Nanobody substitutions against a YegP family protein

The target was a YegP family protein from Pseudomonadaceae, or possibly one domain of it: MRARYEIHKTEGTGWFFQLKTADNQVMLRSEIYKTLSGCINGIESCREHSPYDRFYNRSDDSLRFTFHVRASNNRAISQGRECASADEREIVIGVVKRYAPIAQIMDCTN

The starting binder was a nanobody, numbered here sequentially along its chain: DVQLQESGGGLVQAGGSLRLSCAASGSISRIKVMGWWRQAPGKEREFVARITDDGDISLADSVKGRFTISIDSAENTLALQMNRLKPEDTAVYYCFAIGLRDYWGQGTQVTVSS

Backbone model:
């Protein structure tokens, strides 16, 4: 299985996406969208912004090393996976920069 | 299923213009985003422009003011008007569409000579 955006439907009426690696590690998880169109627009925004470091917001609060990918309008697109160190976070960001712009969509809504 | 067919590529002198077209056919009612990416030899594919089903437009900074994206919903045809072309715009241009999965065209070559 290759790196991909998976579109998921919640138990309710929402949609979200995850960027997964080929070995099924979740690198990014989106917020929950009320519409499928919102979720799809979120994936496209992630593709547009993820190549550029200026759209990554890093946080070291609570002894946790996290990041978000943000759009040019400063809204968060997706949450990066939590890391044990700043060095590990930079490795994960590198993986996201490589795959997020080009990863294909997999429909996981059924 | 959705099929995308690009046209309008070619060779043009720097400063010139080209208009790319992408005809969409098949199960197009669920398409939410259409647009263009490009890939130069030896480089990664890069975003150029996209338009959403409610008319929202985004362009890459490198093409703002020079390129215009539009869609003719009656003919289901996406267009990219490229003005003031530069040698660095040389690439294969791919039409894409997004619904519950991605759809990509085969690509059309644009070559800008100095």
């Amino acid at each position: 299985m290759r790196a991909r955006y998976e579109i998921h439907k919640t138990e309710g009426t929402g949609w979200f996406f995850q960027l997964k690696t080929a070995d099924n590690q979740v690198m990014l998880r989106s917020e929950i969208y009320k519409t499928l169109s919102g979720c799809i627009n979120g994936i496209e925004s992630c593709r547009e912004h993820s190549p550029y470091d200026r759209f990554y917001n890093r946080s070291d609060d609570s002894l946790r090393f996290t990041f978000h990918v943000r759009a040019s309008n400063n809204r968060a697109i997706s949450q990066g996976r939590e890391c044990a160190s700043a060095d590990e976070r930079e490795i994960v960001i590198g993986v996201v920069k490589r795959y997020a712009p080009i990863a294909q969509i997999m429909d996981c809504t059924n | 299923d959705v099929q995308l067919q690009e046209s309008g590529g070619g060779l043009v002198q720097a400063g010139g213009s080209l208009r790319l077209s992408c005809a969409a056919s098949g199960s197009i009612s669920r398409i939410k985003v259409m647009g263009w990416w490009r890939q130069a030899p030896g480089k990664e594919r890069e975003f150029v422009a996209r338009i959403t089903d409610d008319g929202d437009i985004s362009l890459a900074d490198s093409v703002k003011g020079r390129f215009t994206i539009s869609i003719d919903s009656a003919e289901n045809t996406l267009a990219l008007q490229m003005n003031r072309l530069k040698p660095e715009d040389t690439a294969v241009y791919y039409c894409f569409a997004i619904g519950l999965r991605d759809y990509w065209g085969q690509g059309t070559q644009v070559t800008v000579s100095s």

Every structure and binding effect that follows was a computed prediction, presumably a reasonable guess, but never a measurement.

We began in the binder's CDR3, with L100W and D102I. L100 rested against target L36 and D107, while D102 formed a salt bridge with target R47 and a hydrogen bond to the backbone of I105. For this binder, the pair was predicted to hinder binding. The mutant could not be placed on the target with confidence. Isoleucine cannot make aspartate's polar bonds, and tryptophan may have been too bulky, but either could have been responsible.

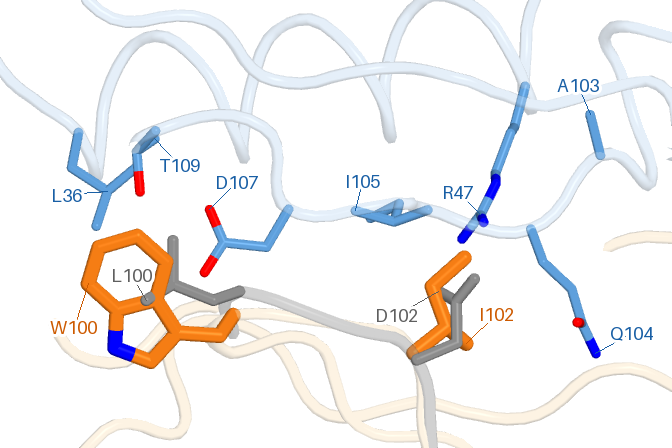
L100W and D102I overlaid on the earlier pose near target L36, R47, I105 and D107, with old side chains gray, new ones orange and target residues blue. Here and below, any dashes link polar atoms that lie close in one sampled model; the description keeps to bonds found in a majority of the models.

Next came I98Q and D102W, also in CDR3. I98 lay against target I40 and E44, and D102 was paired with target R47. The modeled complex suggested that these substitutions loosened binding versus the running best, still the starting design. Again no reliable arrangement emerged. Both mutants so far had given up the charge at 102, which made it a suspect.

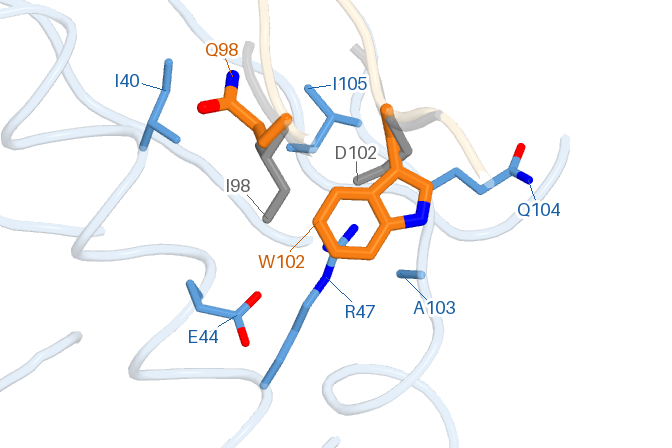
I98Q and D102W overlaid on the earlier pose near target I40, E44, R47 and I105.

In CDR2, T52S removed a methyl group from a threonine that only grazed target N41. It appeared to improve predicted binding, and this mutant became the running best. The serine was just as marginal a contact, but binder D56 gained a hydrogen bond to N41. Perhaps the smaller side chain let the loop settle differently.

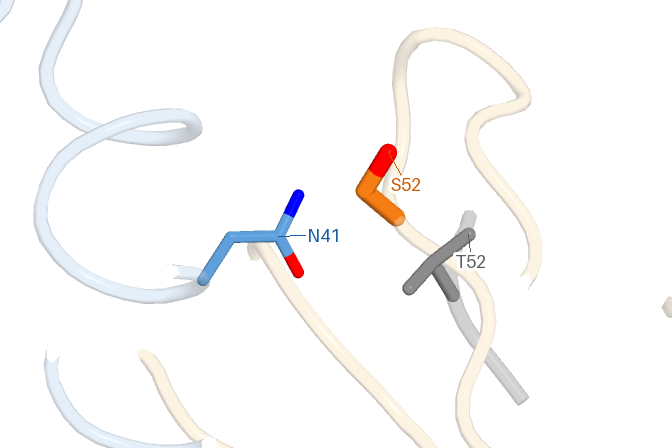
T52S beside target N41.

We then had K32N, in CDR1, together with D102I. K32 stretched along target L36, S37 and I40, and D102 held its salt bridge. By prediction, the pair rendered the binder far less potent than the running best. Its position on the target became uncertain. Asparagine lacks lysine's long hydrocarbon stem, so lost packing may have added to the lost charge pair.

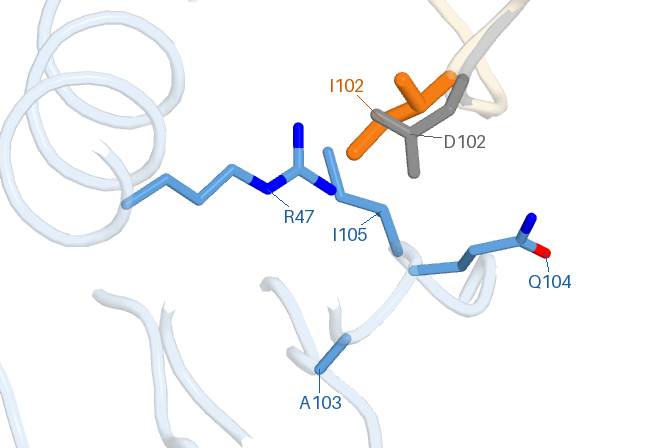
D102I overlaid on the earlier pose near target R47, Q104 and I105.

The next mutant combined D54E in CDR2 with I98L. D54 scarcely reached target S37, while I98 sat on target I40 and E44. Against the running best, this variant won on predicted affinity by a wide margin, and both substitutions were carried forward. L98 kept the same partners. E54 now hydrogen-bonded to target T35 and lay against T35 and S37, although the bond from binder D56 to target N41 disappeared. Glutamate's extra methylene plausibly supplied the reach that aspartate lacked, but this mutant alone could not divide the credit.

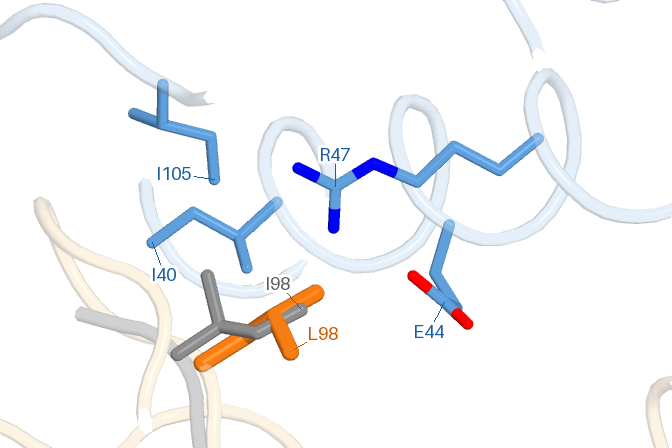
I98L among target I40, E44, R47 and I105.

L98F then put an aromatic ring where the binder's leucine met target I40 and E44. For this binder, it was predicted to hinder binding severely. No dependable complex was found. Those target residues sit a turn apart on a helix, and the space beside them probably could not take a broad, rigid ring.

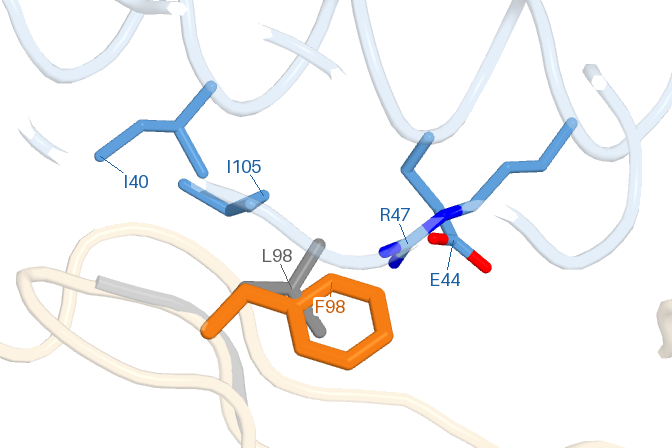
L98F overlaid on the earlier pose near target I40, E44, R47 and I105.

R50L and G99T came next. R50, in CDR2, hydrogen-bonded to target N41, leaned on E44 and S45, and formed a salt bridge with E48. G99, in CDR3, only brushed target I7, I40 and I105. The modeled complex suggested much looser binding than for the running best. The nanobody took a different pose, with L50 faintly touching target L36 and T99 faintly touching D107. Leucine cannot reproduce arginine's polar network, so that loss was the likelier cause.

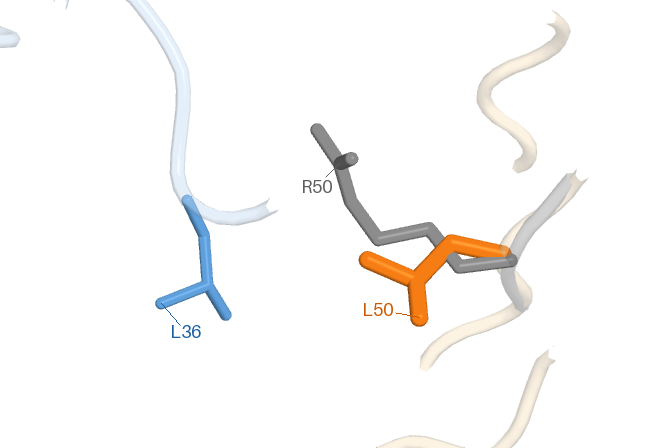
R50L near target L36, with the old binder laid onto the new pose.

L98Q offered a polar side chain in place of the leucine on target I40 and E44. It appeared to have essentially no effect on predicted binding, and the leucine stayed. Q98 kept both partners and added target I105. Meanwhile, binder W37, in the framework, lost its hydrogen bond to target E44 and its contact with E48, and binder D102 came close to the like-charged E44. Position 98 seemed to tolerate a neutral polar group of modest size, which also pointed toward D102W as the trouble in the earlier I98Q pair.

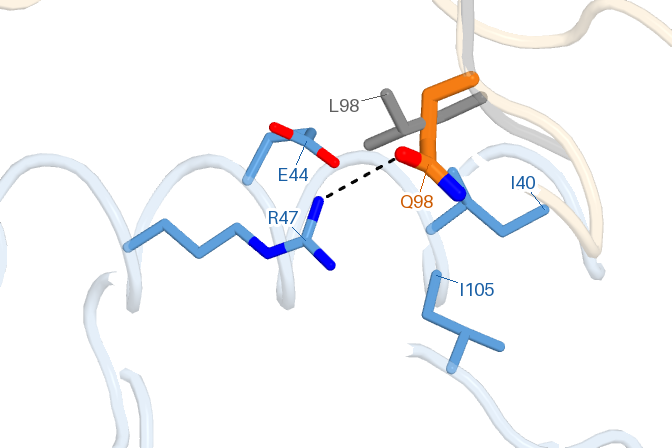
L98Q among target I40, E44, R47 and I105.

With L100H, we changed a leucine that by now nestled against target I7, L36 and D107. The prediction was a binder far less potent than the running best. Its placement could no longer be trusted. A flat, polar imidazole was probably a poor match for the aliphatic surface of I7 and L36.

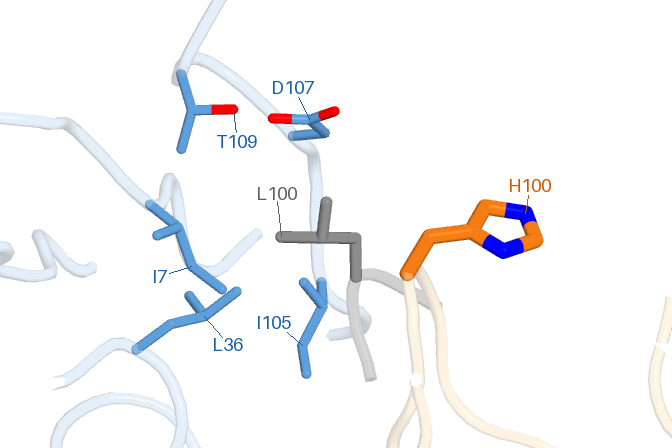
L100H overlaid on the earlier pose near target I7, L36, I105 and D107.

D53R in CDR2 was then paired with G99T. D53 hydrogen-bonded to target S37, and G99 lay at the fringe of target I7, I40 and I105. Against the running best, this variant roughly tied on predicted affinity and was not kept. R53 only skimmed S37, binder E54 stopped pressing against it, and T99 made slight contact with I40 and I105. Unless the substitutions offset each other, the bond from D53 was dispensable. Threonine also seemed acceptable at 99, which strengthened the case against R50L.

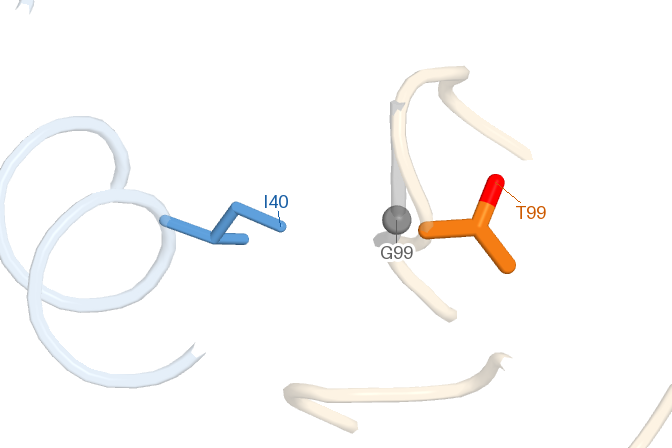
G99T beside target I40.

The following mutant carried R30S in CDR1 and G99N. R30 had no steady contact with the target, and G99 had only its glancing ones. For this binder, the pair was predicted to help binding, and it became the running best. S30 still made no steady contact, and N99 merely brushed target I40 and I105. The contacts did not explain the gain, and neither substitution could be credited alone.

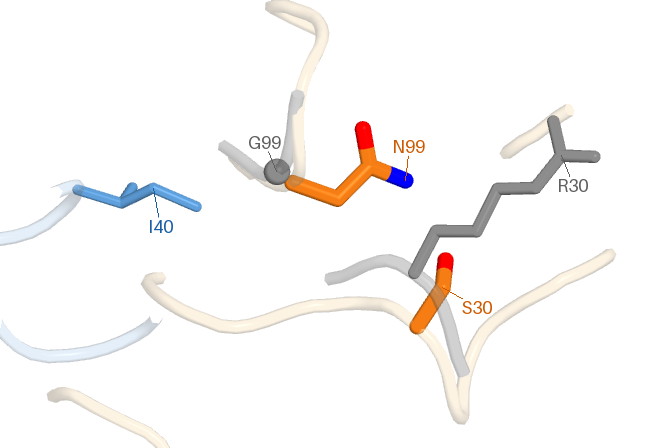
G99N and R30S, with target I40 drawn.

L98I restored the original isoleucine where leucine touched target I40 and E44. The modeled complex suggested little change in binding versus the running best, so leucine remained. I98 met the same residues, while binder D102 moved close to target E44. With the two isomers about equal here, the large earlier gain probably came mostly from D54E.

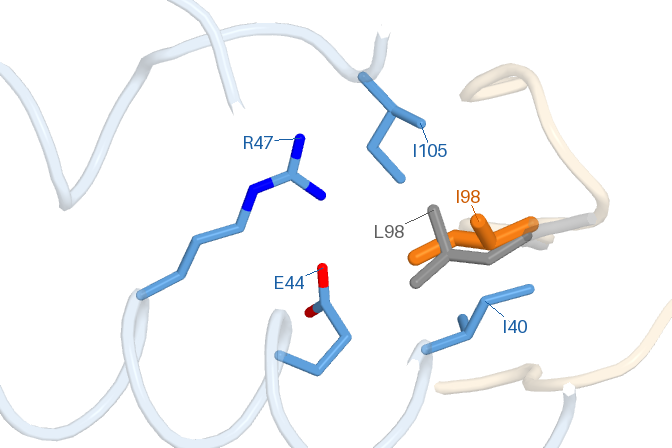
L98I among target I40, E44, R47 and I105.

Then came K32F and L98D. K32 lay along target S37 and I40, and L98 covered target I40 and E44. Together they appeared to impair predicted binding greatly. The mutant had no well-defined pose. Aspartate at 98 would put a negative charge beside E44 and strip cover from I40, though the ring at 32 may also have fitted badly.

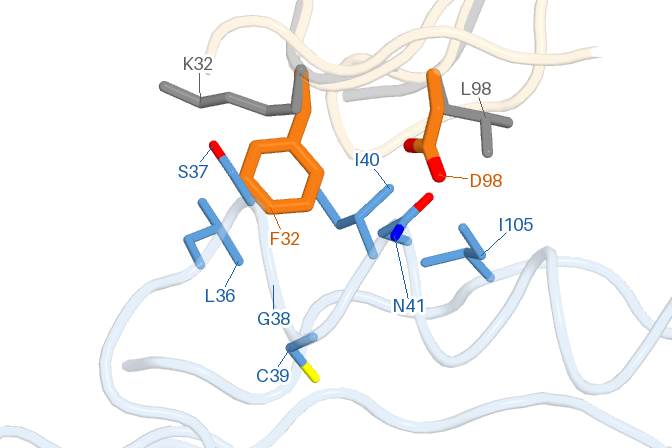
K32F and L98D overlaid on the earlier pose near target L36, S37, I40 and N41.

R50Y and F96W changed the arginine that bridged to target E48 and the CDR3 phenylalanine that rested on target E44. Relative to the running best, they were expected to render the binder much less potent. No convincing complex resulted. Tyrosine gave up the positive charge facing two glutamates, and tryptophan added bulk nearby, so either might have contributed.

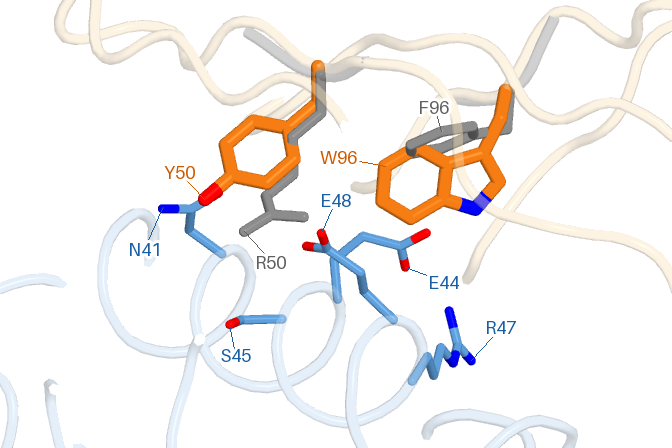
R50Y and F96W overlaid on the earlier pose near target N41, E44, S45 and E48.

The next pair was V33G, in CDR1, and L100F. V33 sat against target I40 and N41, and L100 against target I7, L36 and D107. This variant lost heavily to the running best on predicted affinity. F100 kept those partners and added I105, and binder K32 gained a backbone hydrogen bond with target N41, but G33 hardly reached N41 and left I40 altogether. Binder W37, R50 and L98 lost contact with target R47, S45 and I40, respectively, and binder D102 approached target E44. A gap at 33, a wedge at 100, or both may have unseated the binder from the helix.

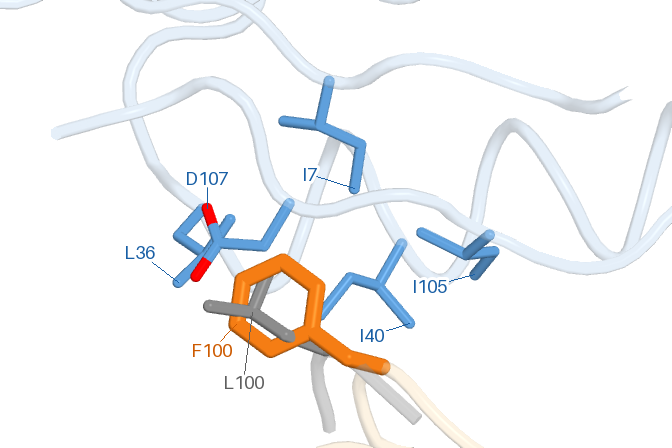
L100F among target I7, L36, I40, I105 and D107.

F96N and L100M replaced the ring on target E44 and the leucine on target I7, L36 and D107. For this binder, the pair was predicted to be about binding-neutral, and it was not kept. M100 preserved the leucine's contacts, as a flexible hydrophobic chain might. N96 only just reached E44, binder W37 lost its hydrogen bond to that residue, and binder D102 drew near it. The ring at 96 was apparently not essential, at least alongside methionine.

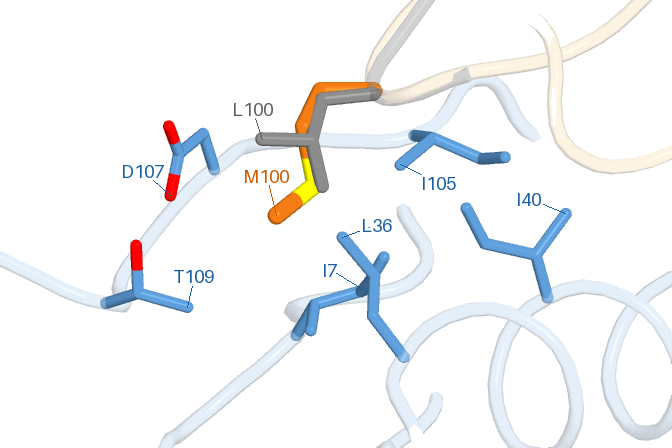
L100M among target I7, L36, I40, I105 and D107.

D56N, in CDR2, was combined with F96W. D56 was only in light contact with target N41, and F96 lay on target E44. The modeled complex suggested far looser binding than for the running best. N56 remained peripheral, W96 still met E44, and binder L98 gained target I105. However, binder V33 lost target I40, binder W37 lost both its hydrogen bond to E44 and its contact with R47, and binder D102 came near E44. The larger indole plausibly displaced its neighbors, although D56N could not be excluded.

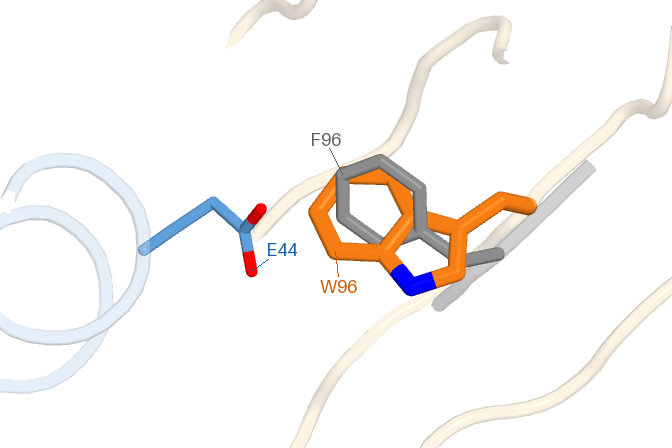
F96W beside target E44.

F96N and L98W altered two binder residues touching target E44, the leucine also touching I40. They appeared to impair predicted binding sharply. The model could not settle on a pose. Because F96N had been tolerated in another pairing, and phenylalanine alone had been costly at 98, the tryptophan was the likelier cause.

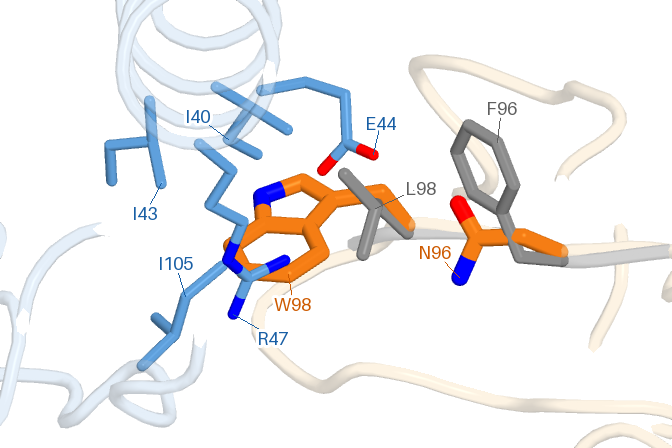
L98W and F96N overlaid on the earlier pose near target I40, E44, R47 and I105.

L100K and D102T changed the leucine on target I7, L36 and D107 and the aspartate paired with target R47. They were predicted to render the binder far less potent than the running best. The binding mode was left unresolved. Lysine might have reached D107, but it would also have brought charge to a hydrophobic patch, while threonine could not maintain the salt bridge.

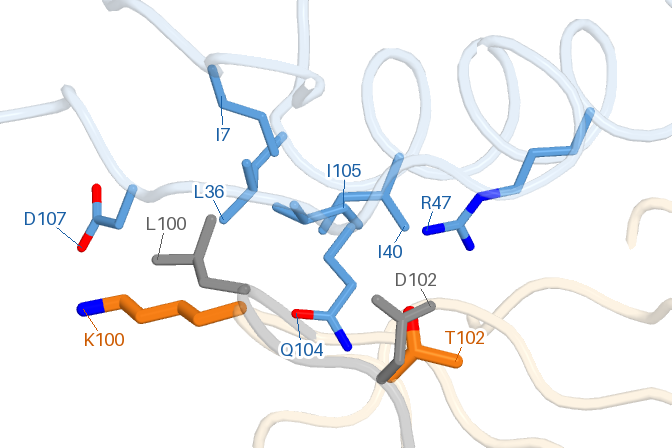
L100K and D102T overlaid on the earlier pose near target I7, L36, R47 and D107.

The best design overall carried R30S, T52S, D54E, I98L and G99N. It had a confidently modeled interface and was predicted to bind far better than the starting nanobody. Its sequence was: DVQLQESGGGLVQAGGSLRLSCAASGSISSIKVMGWWRQAPGKEREFVARISDEGDISLADSVKGRFTISIDSAENTLALQMNRLKPEDTAVYYCFALNLRDYWGQGTQVTVSS

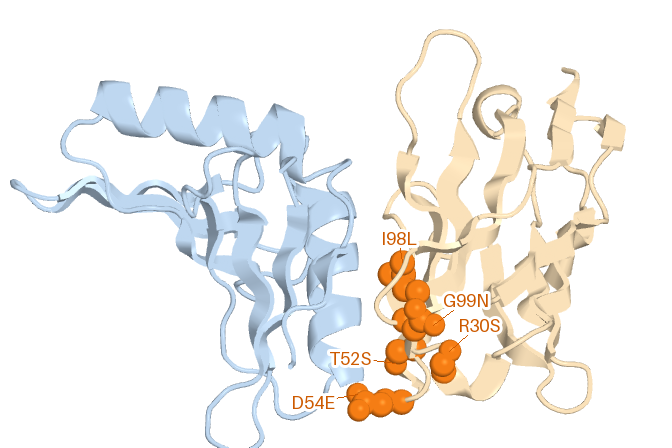
The final complex, with the target pale blue, the binder pale orange and the side chains that differ from the start as orange spheres.

So what did this target want? The predictions favored a binder that covered the helical face from target L36 to E48, with complementary charges in place: binder R50 facing target E48, and binder D102 facing target R47. Every mutant that replaced either fared worse, though always with a second substitution. They favored glutamate at binder 54, long enough to reach target T35, and serine at 52. Binder K32 and V33 covered target I40, while framework W37 and F47 supported the E44 to E48 end of the helix.

In CDR3, the predictions favored medium-sized, uncharged side chains: leucine, isoleucine or glutamine at 98, and leucine or methionine at 100, against target I7 and L36. Binder positions 30, 53 and 99 allowed more freedom, with S30 and N99 favored as a pair. The clearest things to avoid were phenylalanine at 98 and histidine at 100. Paired substitutions also argued, less directly, against other rings or charges at those two positions, tryptophan at 96 and glycine at 33.